# Editing a nanobody against a BolA/IbaG family protein

The starting design is a nanobody that lies against a mostly helical face of the target, a BolA/IbaG family iron-sulfur metabolism protein from Gammaproteobacteria.

Target sequence: MKTQEIKSVIETSLSTDFVAVESADEVHFYVTVVSTVFEGVPMIKQHKMIKSLFSEAIENESIHAMSLKTYTPEKWRDLSS

Starting nanobody: QVQLVESGGGLVQPGGSLRLSCAASGFTFEYYPMYWVRQAPGKGPEWLSHMPAFSYTGKYTDSVKGRFTISRDNAKNTLYLQMNSLKPDDTAVYYCVAVSYLFGRTEYWGQGTQVTVSS

Backbone model:
Amino acid sequence: MKTQEIKSVIETSLSTDFVAVESADEVHFYVTVVSTVFEGVPMIKQHKMIKSLFSEAIENESIHAMSLKTYTPEKWRDLSS
Amino acid sequence: QVQLVESGGGLVQPGGSLRLSCAASGFTFEYYPMYWVRQAPGKGPEWLSHMPAFSYTGKYTDSVKGRFTISRDNAKNTLYLQMNSLKPDDTAVYYCVAVSYLFGRTEYWGQGTQVTVSS
């Protein structure tokens, strides 16, 4: 898959403040998502929420691996300061 | 098999209220953005309200904002539309729609439920 396709799926499927997707080989992806949907959600579940949007692409190996960094807007602002 | 079944439509007087339900099956309900769409006779579809994936906060068009409330119950795989202060202009078939944006755009539509607002 293309990085822009992954970014678009995330941005259209849920409310986000920021999404970044990087990949050198278009099968291993490094994804950052900032969203209020992560408030009160354990990190393991935050990652499951994002991976669930791509279940078919992971199953058919269009995506080999997805490394996730997920933040609330508050935590993201703290890191950026 | 993705299935969406709307219910709760009917005949109601102006100023009245109805609550629509959409029972979902064949998929994990909370993973999909959900919409309410209505189509009045002779008009195109109007996408009234939106519940993003994993969200409990709805978005609305101006024509229904303040009168209609979208909500979801993930334990029951059910989407709701509470419609208050109904007007004759709200007369339409109301559809529940789930959307997947993976590999483009795929829309899953229910059969619709008729809402008629008349004196």

Residues are numbered sequentially along each chain, not by an antibody scheme. All structures and changes in binding described here are computed predictions rather than measurements.

In CDR1, Tyr31 rests on the target's Ser52 and Pro33 on its Ser13. In CDR2, Ala53 forms a backbone-to-backbone hydrogen bond with that same Ser13, while Phe54 covers the target's Val37 and Met49. In CDR3, Tyr101 meets the target's Thr12, and Leu102 and Phe103 share its Met1 and Ala57, with Leu102 also reaching its Phe54.

Each variant is built on, and compared with, the working design, the best so far. Every edit is to the nanobody.

## Tyr56→Asp, Val99→Ile and Leu102→Ile

Tyr56 and Val99 have no stable contacts, while Leu102 touches the target's Met1, Phe54 and Ala57. The variant ranks lower and has no reliable pose. Isoleucine's branching may suit that hydrophobic patch poorly, but the edits cannot be separated.

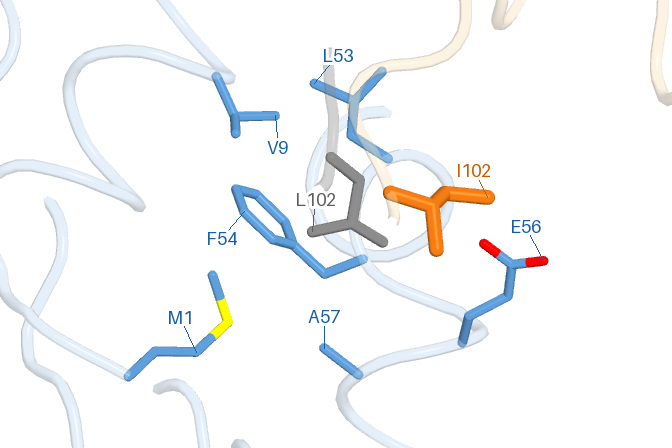
Leu102→Ile overlaid on the earlier pose, with the old side chain gray, the new one orange, and target residues including Met1, Phe54 and Ala57 blue. Here and below, any dashes link polar atoms that lie close in one sampled model; only those that persist from model to model count as bonds in the text.

## Pro33→Arg

Pro33 sits against the target's Ser13. With arginine, the modelled interface deteriorates. No dependable pose emerges; a long, charged side chain probably fits badly where a compact ring sat.

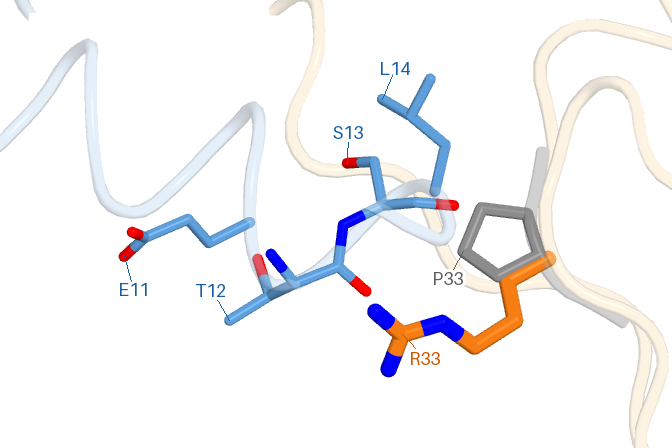
Pro33→Arg overlaid on the earlier pose, near target Thr12, Ser13 and Leu14.

## Phe103→Val

Phe103 covers the target's Met1 and Ala57. This variant is expected to be a weaker binder. Its placement is uncertain, but valine may be too short to span those nonpolar residues.

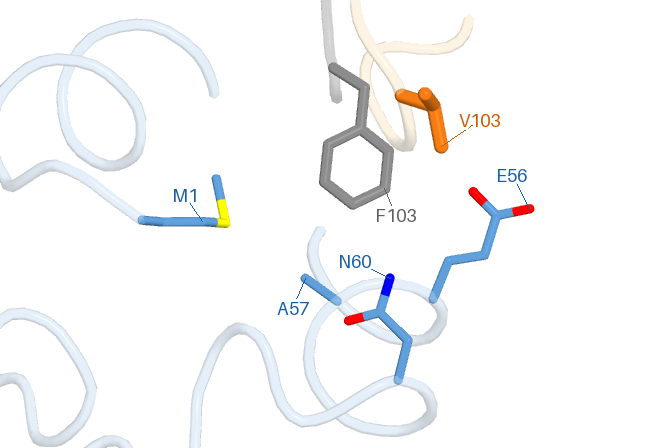
Phe103→Val overlaid on the earlier pose, near target Met1 and Ala57.

## Ala53→Leu and Phe103→Tyr

Ala53 bonds to the backbone of the target's Ser13, and Phe103 touches its Met1 and Ala57. The pair is expected to reduce affinity. Without a trustworthy pose, either the added bulk or the new hydroxyl could be responsible.

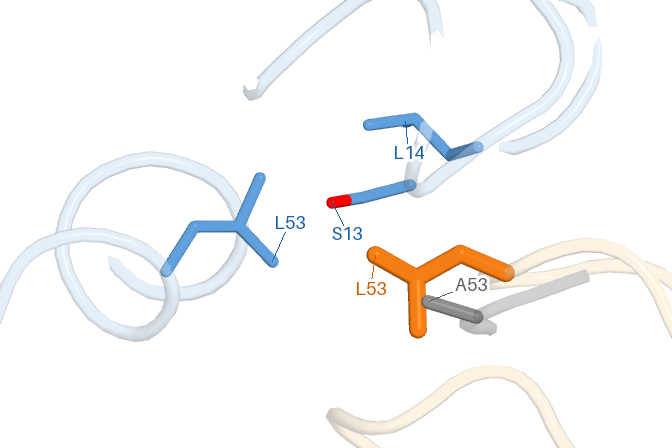
Ala53→Leu overlaid on the earlier pose, near target Ser13, Leu14 and Leu53.

## Ala53→Phe

Here the residue bonded to the target's Ser13 changes alone. The variant ranks lower, again without a convincing pose. Backbone hydrogen bonds need the chains close together, so a large side chain plausibly gets in the way.

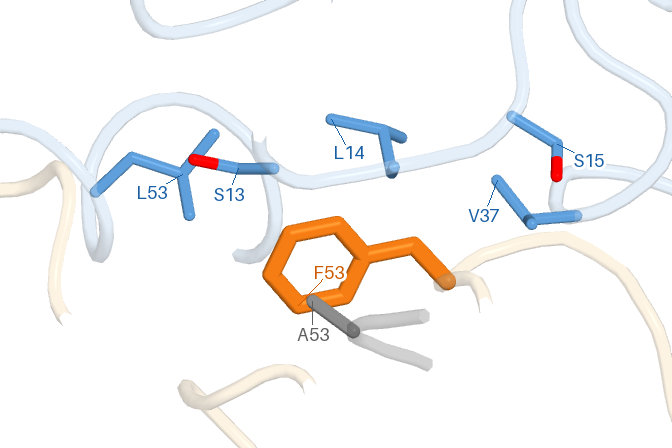
Ala53→Phe overlaid on the earlier pose, near target Ser13, Leu14 and Val37.

## Tyr31→Asn

Tyr31 leans on the target's Ser52. Predicted binding is essentially unchanged. Asn31 hydrogen-bonds to that serine, and the nanobody's Ala53 gains contact with target Leu14, perhaps offsetting the lost ring. The starting design remains the working design.

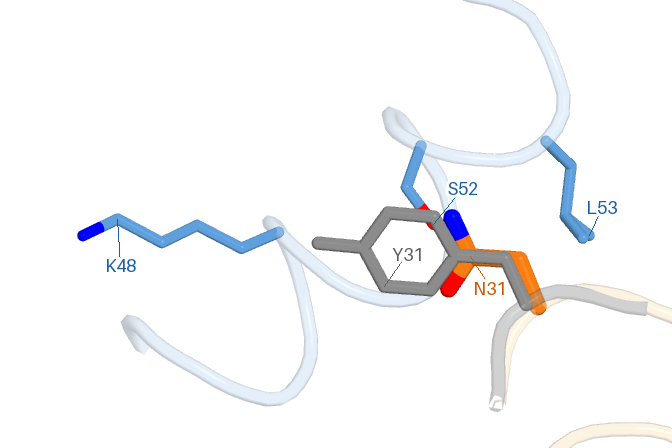
Tyr31→Asn beside target Lys48, Ser52 and Leu53.

## Tyr31→Phe, Lys59→Ala and Leu102→Phe

Tyr31 touches the target's Ser52, Leu102 touches its Met1, Phe54 and Ala57, and Lys59 has no lasting partner. The variant is predicted to bind more weakly. No pose is well defined; crowding at position 102 is one possible cause.

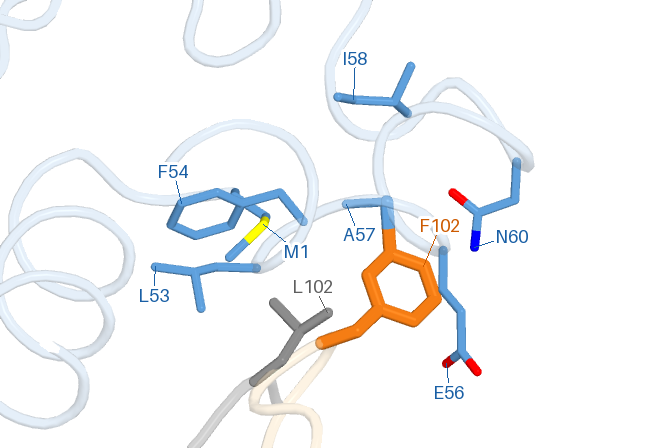
Leu102→Phe near target Met1, Phe54 and Ala57.

## Pro52→Leu

Pro52, in CDR2, only grazes the target's loop at Ser13, Leu14 and Ser15. The modelled interface improves. Leu52 settles against target Leu14, suggesting that its longer side chain buries nonpolar surface that proline scarcely reaches. The edit is carried forward.

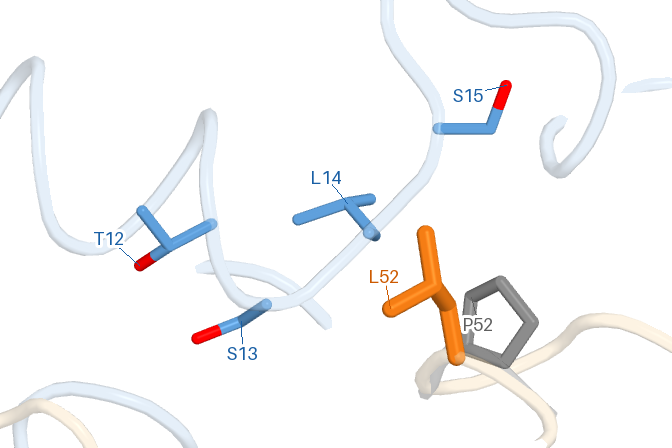
Pro52→Leu beside target Ser13, Leu14 and Ser15.

## Phe29→Leu, Ser100→Arg and Tyr101→His

Phe29 and Ser100 make no persistent contacts, and Tyr101 rests on the target's Thr12. Together the edits are expected to enhance affinity. Arg100 forms a salt bridge with the target's Glu56, His101 touches its Val9 and Thr12, and Leu29 has no steady partner. Charge pairing is a plausible reason, though no edit is tested alone. All three join the working design.

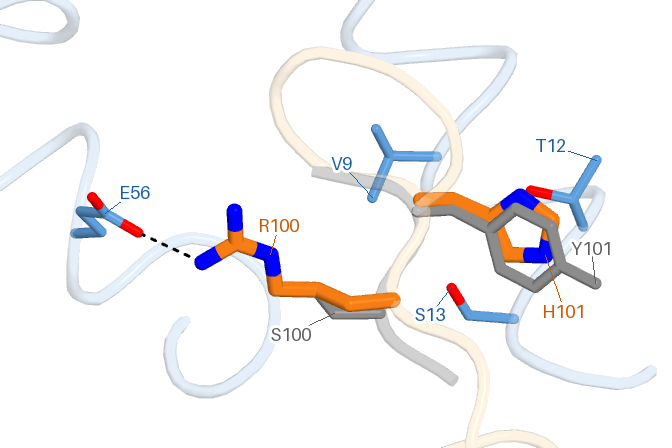
Tyr101→His and Ser100→Arg near target Val9, Thr12 and Glu56.

## Phe54→Ile

The nanobody's Phe54 now lies across the target's Leu14, Val37 and Met49. The variant ranks far lower. Ile54 keeps Val37 and Met49 but loses Leu14, and the nanobody's Leu52 leaves target Ser15. New contacts, including a salt bridge from the nanobody's Glu30 to target Lys45, do not compensate. Isoleucine's shape may match this broad patch poorly.

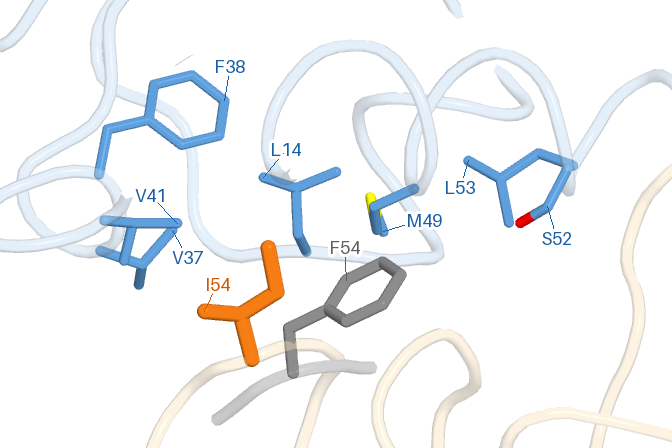
Phe54→Ile near target Leu14, Val37 and Met49.

## Tyr31→Asn and Phe54→Trp

Tyr31 contacts the target's Ser52, and the nanobody's Phe54 contacts target Leu14, Val37 and Met49. This variant is predicted to bind more tightly. Trp54 keeps those partners and adds the target's Leu53, while Asn31 just brushes its Ser52 and Leu53. Since Asn31 alone was neutral earlier, the larger ring probably contributes by covering more hydrophobic surface. Both edits are kept.

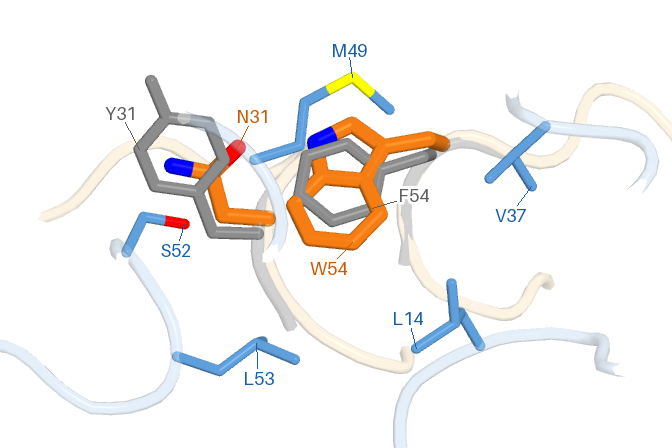
Phe54→Trp and Tyr31→Asn near target Leu14, Val37, Met49, Ser52 and Leu53.

## Asn31→Tyr

This reversion replaces a residue in only faint contact with the target's Ser52 and Leu53. The modelled interface deteriorates sharply. Tyr31 regains target Ser52, but Trp54 loses target Val37 and Leu53, and Leu52 loses target Leu14. Tryptophan apparently needs a small neighbor at position 31 to seat properly.

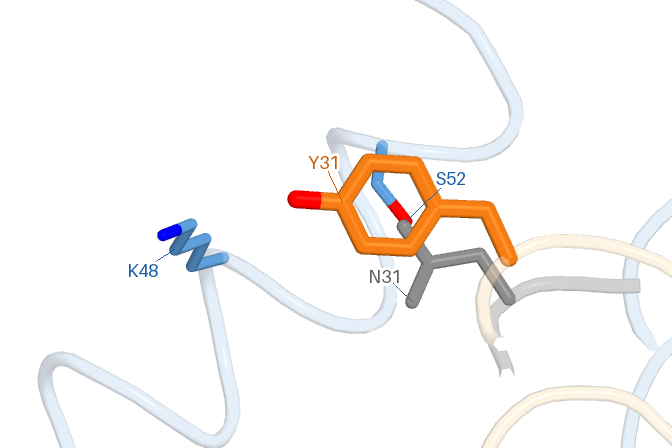
Asn31→Tyr beside target Lys48 and Ser52.

## Trp54→Leu

Trp54 spans the target's Leu14, Val37, Met49 and Leu53. The variant is expected to be a much weaker binder, and no reliable pose is found. With small Asn31 nearby, leucine may leave too much of the patch uncovered.

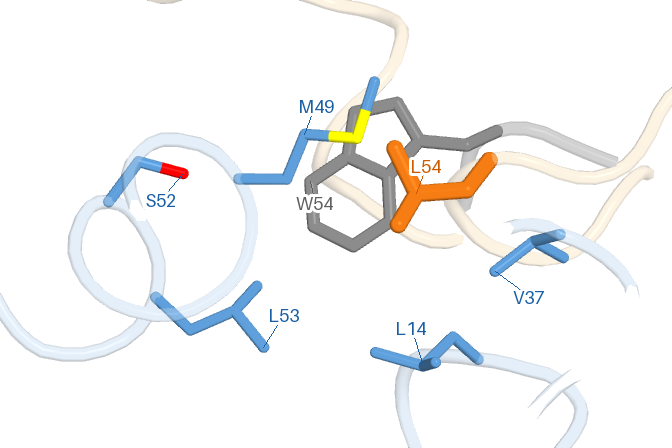
Trp54→Leu near target Leu14, Val37, Met49 and Leu53.

## Pro33→Leu, Arg100→His and Leu102→Gly

Pro33 touches the target's Ser13, Arg100 pairs with its Glu56, and Leu102 meets its Met1, Phe54 and Ala57. The combination ranks far lower and cannot be placed with confidence. Histidine is shorter than arginine and mostly uncharged, and glycine has no side chain to bury, so several losses may add up.

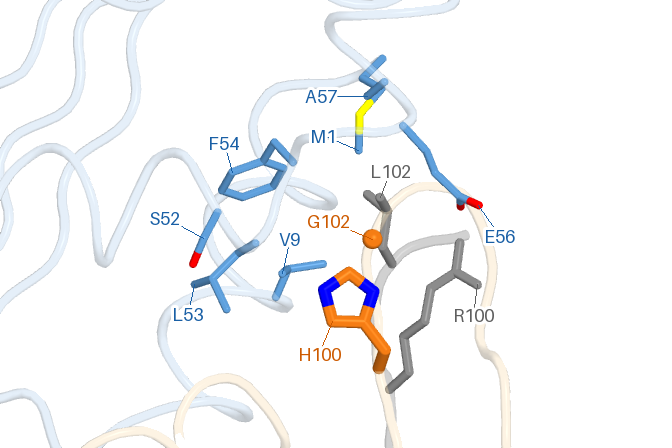
Leu102→Gly and Arg100→His near target Met1, Phe54, Glu56 and Ala57.

## Asn31→Tyr, Trp54→Leu and Tyr56→Pro

Asn31 skims the target's Ser52 and Leu53, Trp54 covers the patch around its Val37 and Met49, and Tyr56 has no regular contact. The variant ranks about level with the working design, which is retained.

Tyr31 now lies on the target's Lys45 and Met49, and Leu54 on its Val37, Phe38 and Met49. Glu30 pairs with target Lys45 and Ala53 reaches target Leu14, while His101 loses a hydrogen bond to target Thr12. Two edits that are costly alone are thus tolerated here, perhaps because large and small side chains trade places. Pro56 has no steady contact but could help by reshaping the loop.

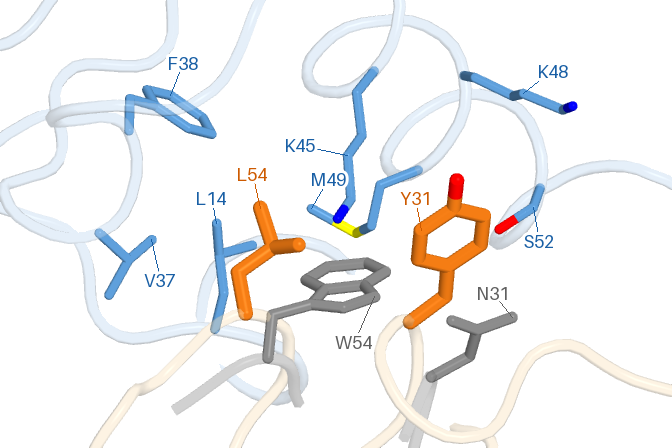
Trp54→Leu and Asn31→Tyr near target Val37, Phe38, Lys45 and Met49.

## Leu52→Phe, His101→Glu and Leu102→Val

Leu52 rests on the target's Leu14 and Ser15, His101 hydrogen-bonds to its Thr12, and Leu102 contacts its Met1, Phe54 and Ala57. These edits are expected to reduce affinity.

Phe52 adds target Thr12, and Glu101 touches target Val9 and Thr12 without the hydrogen bond. Val102 meets the target's Phe54 and Glu56 but loses its Met1 and Ala57. These losses may outweigh Arg100's new hydrogen bonds to the backbone of target Ser52 and Leu53.

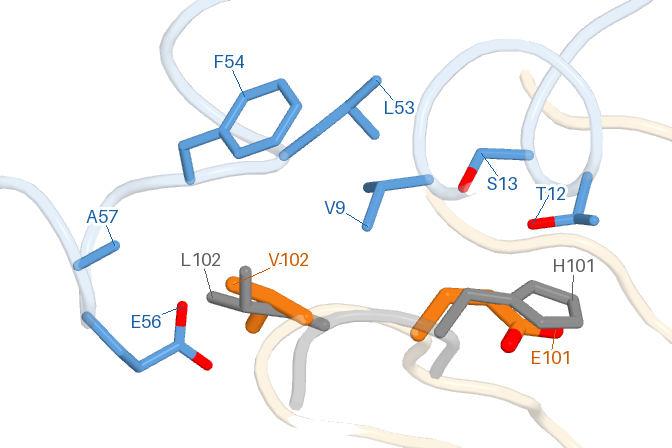
Leu102→Val and His101→Glu near target Val9, Thr12, Phe54 and Ala57.

## The final design and what the target favors

The best design overall carries Phe29→Leu, Tyr31→Asn, Pro52→Leu, Phe54→Trp, Ser100→Arg and Tyr101→His. It ranks far higher than the start, and its interface is predicted with moderate confidence.

Final nanobody: QVQLVESGGGLVQPGGSLRLSCAASGFTLENYPMYWVRQAPGKGPEWLSHMLAWSYTGKYTDSVKGRFTISRDNAKNTLYLQMNSLKPDDTAVYYCVAVRHLFGRTEYWGQGTQVTVSS

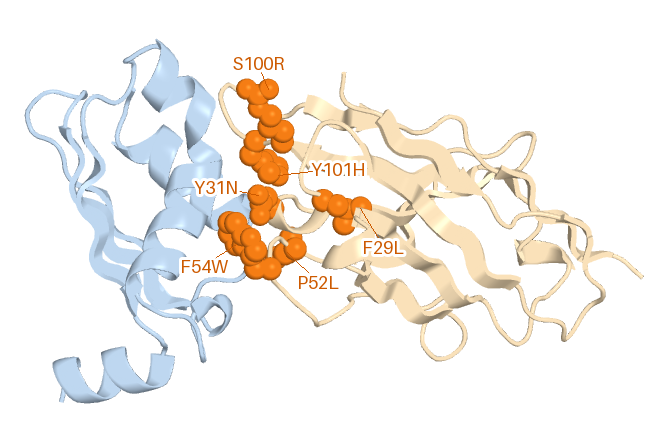
The final complex, with the target pale blue, the nanobody pale orange and the side chains changed from the start as orange spheres.

The predictions favor covering two hydrophobic patches. In CDR2, Trp54 spans the target's Leu14, Val37, Met49 and Leu53, provided position 31 is small, and Leu52 adds packing on target Leu14 and Ser15. In CDR3, Leu102 and Phe103 cover the area around the target's Met1 and Ala57. Every variant altering either ranks lower, though only Phe103→Val is tested alone.

Near the target's Ser13, compact Pro33 and Ala53 are preferred, the latter supplying the backbone hydrogen bond. The favored polar contacts, introduced together, are Arg100 with target Glu56 and His101 with target Thr12.

The predictions argue against bulk at nanobody positions 33 and 53, shrinking 103, placing Tyr31 alongside Trp54, and putting a smaller aliphatic residue at 54 with no other change. Positions 31 and 54 are best chosen as a pair.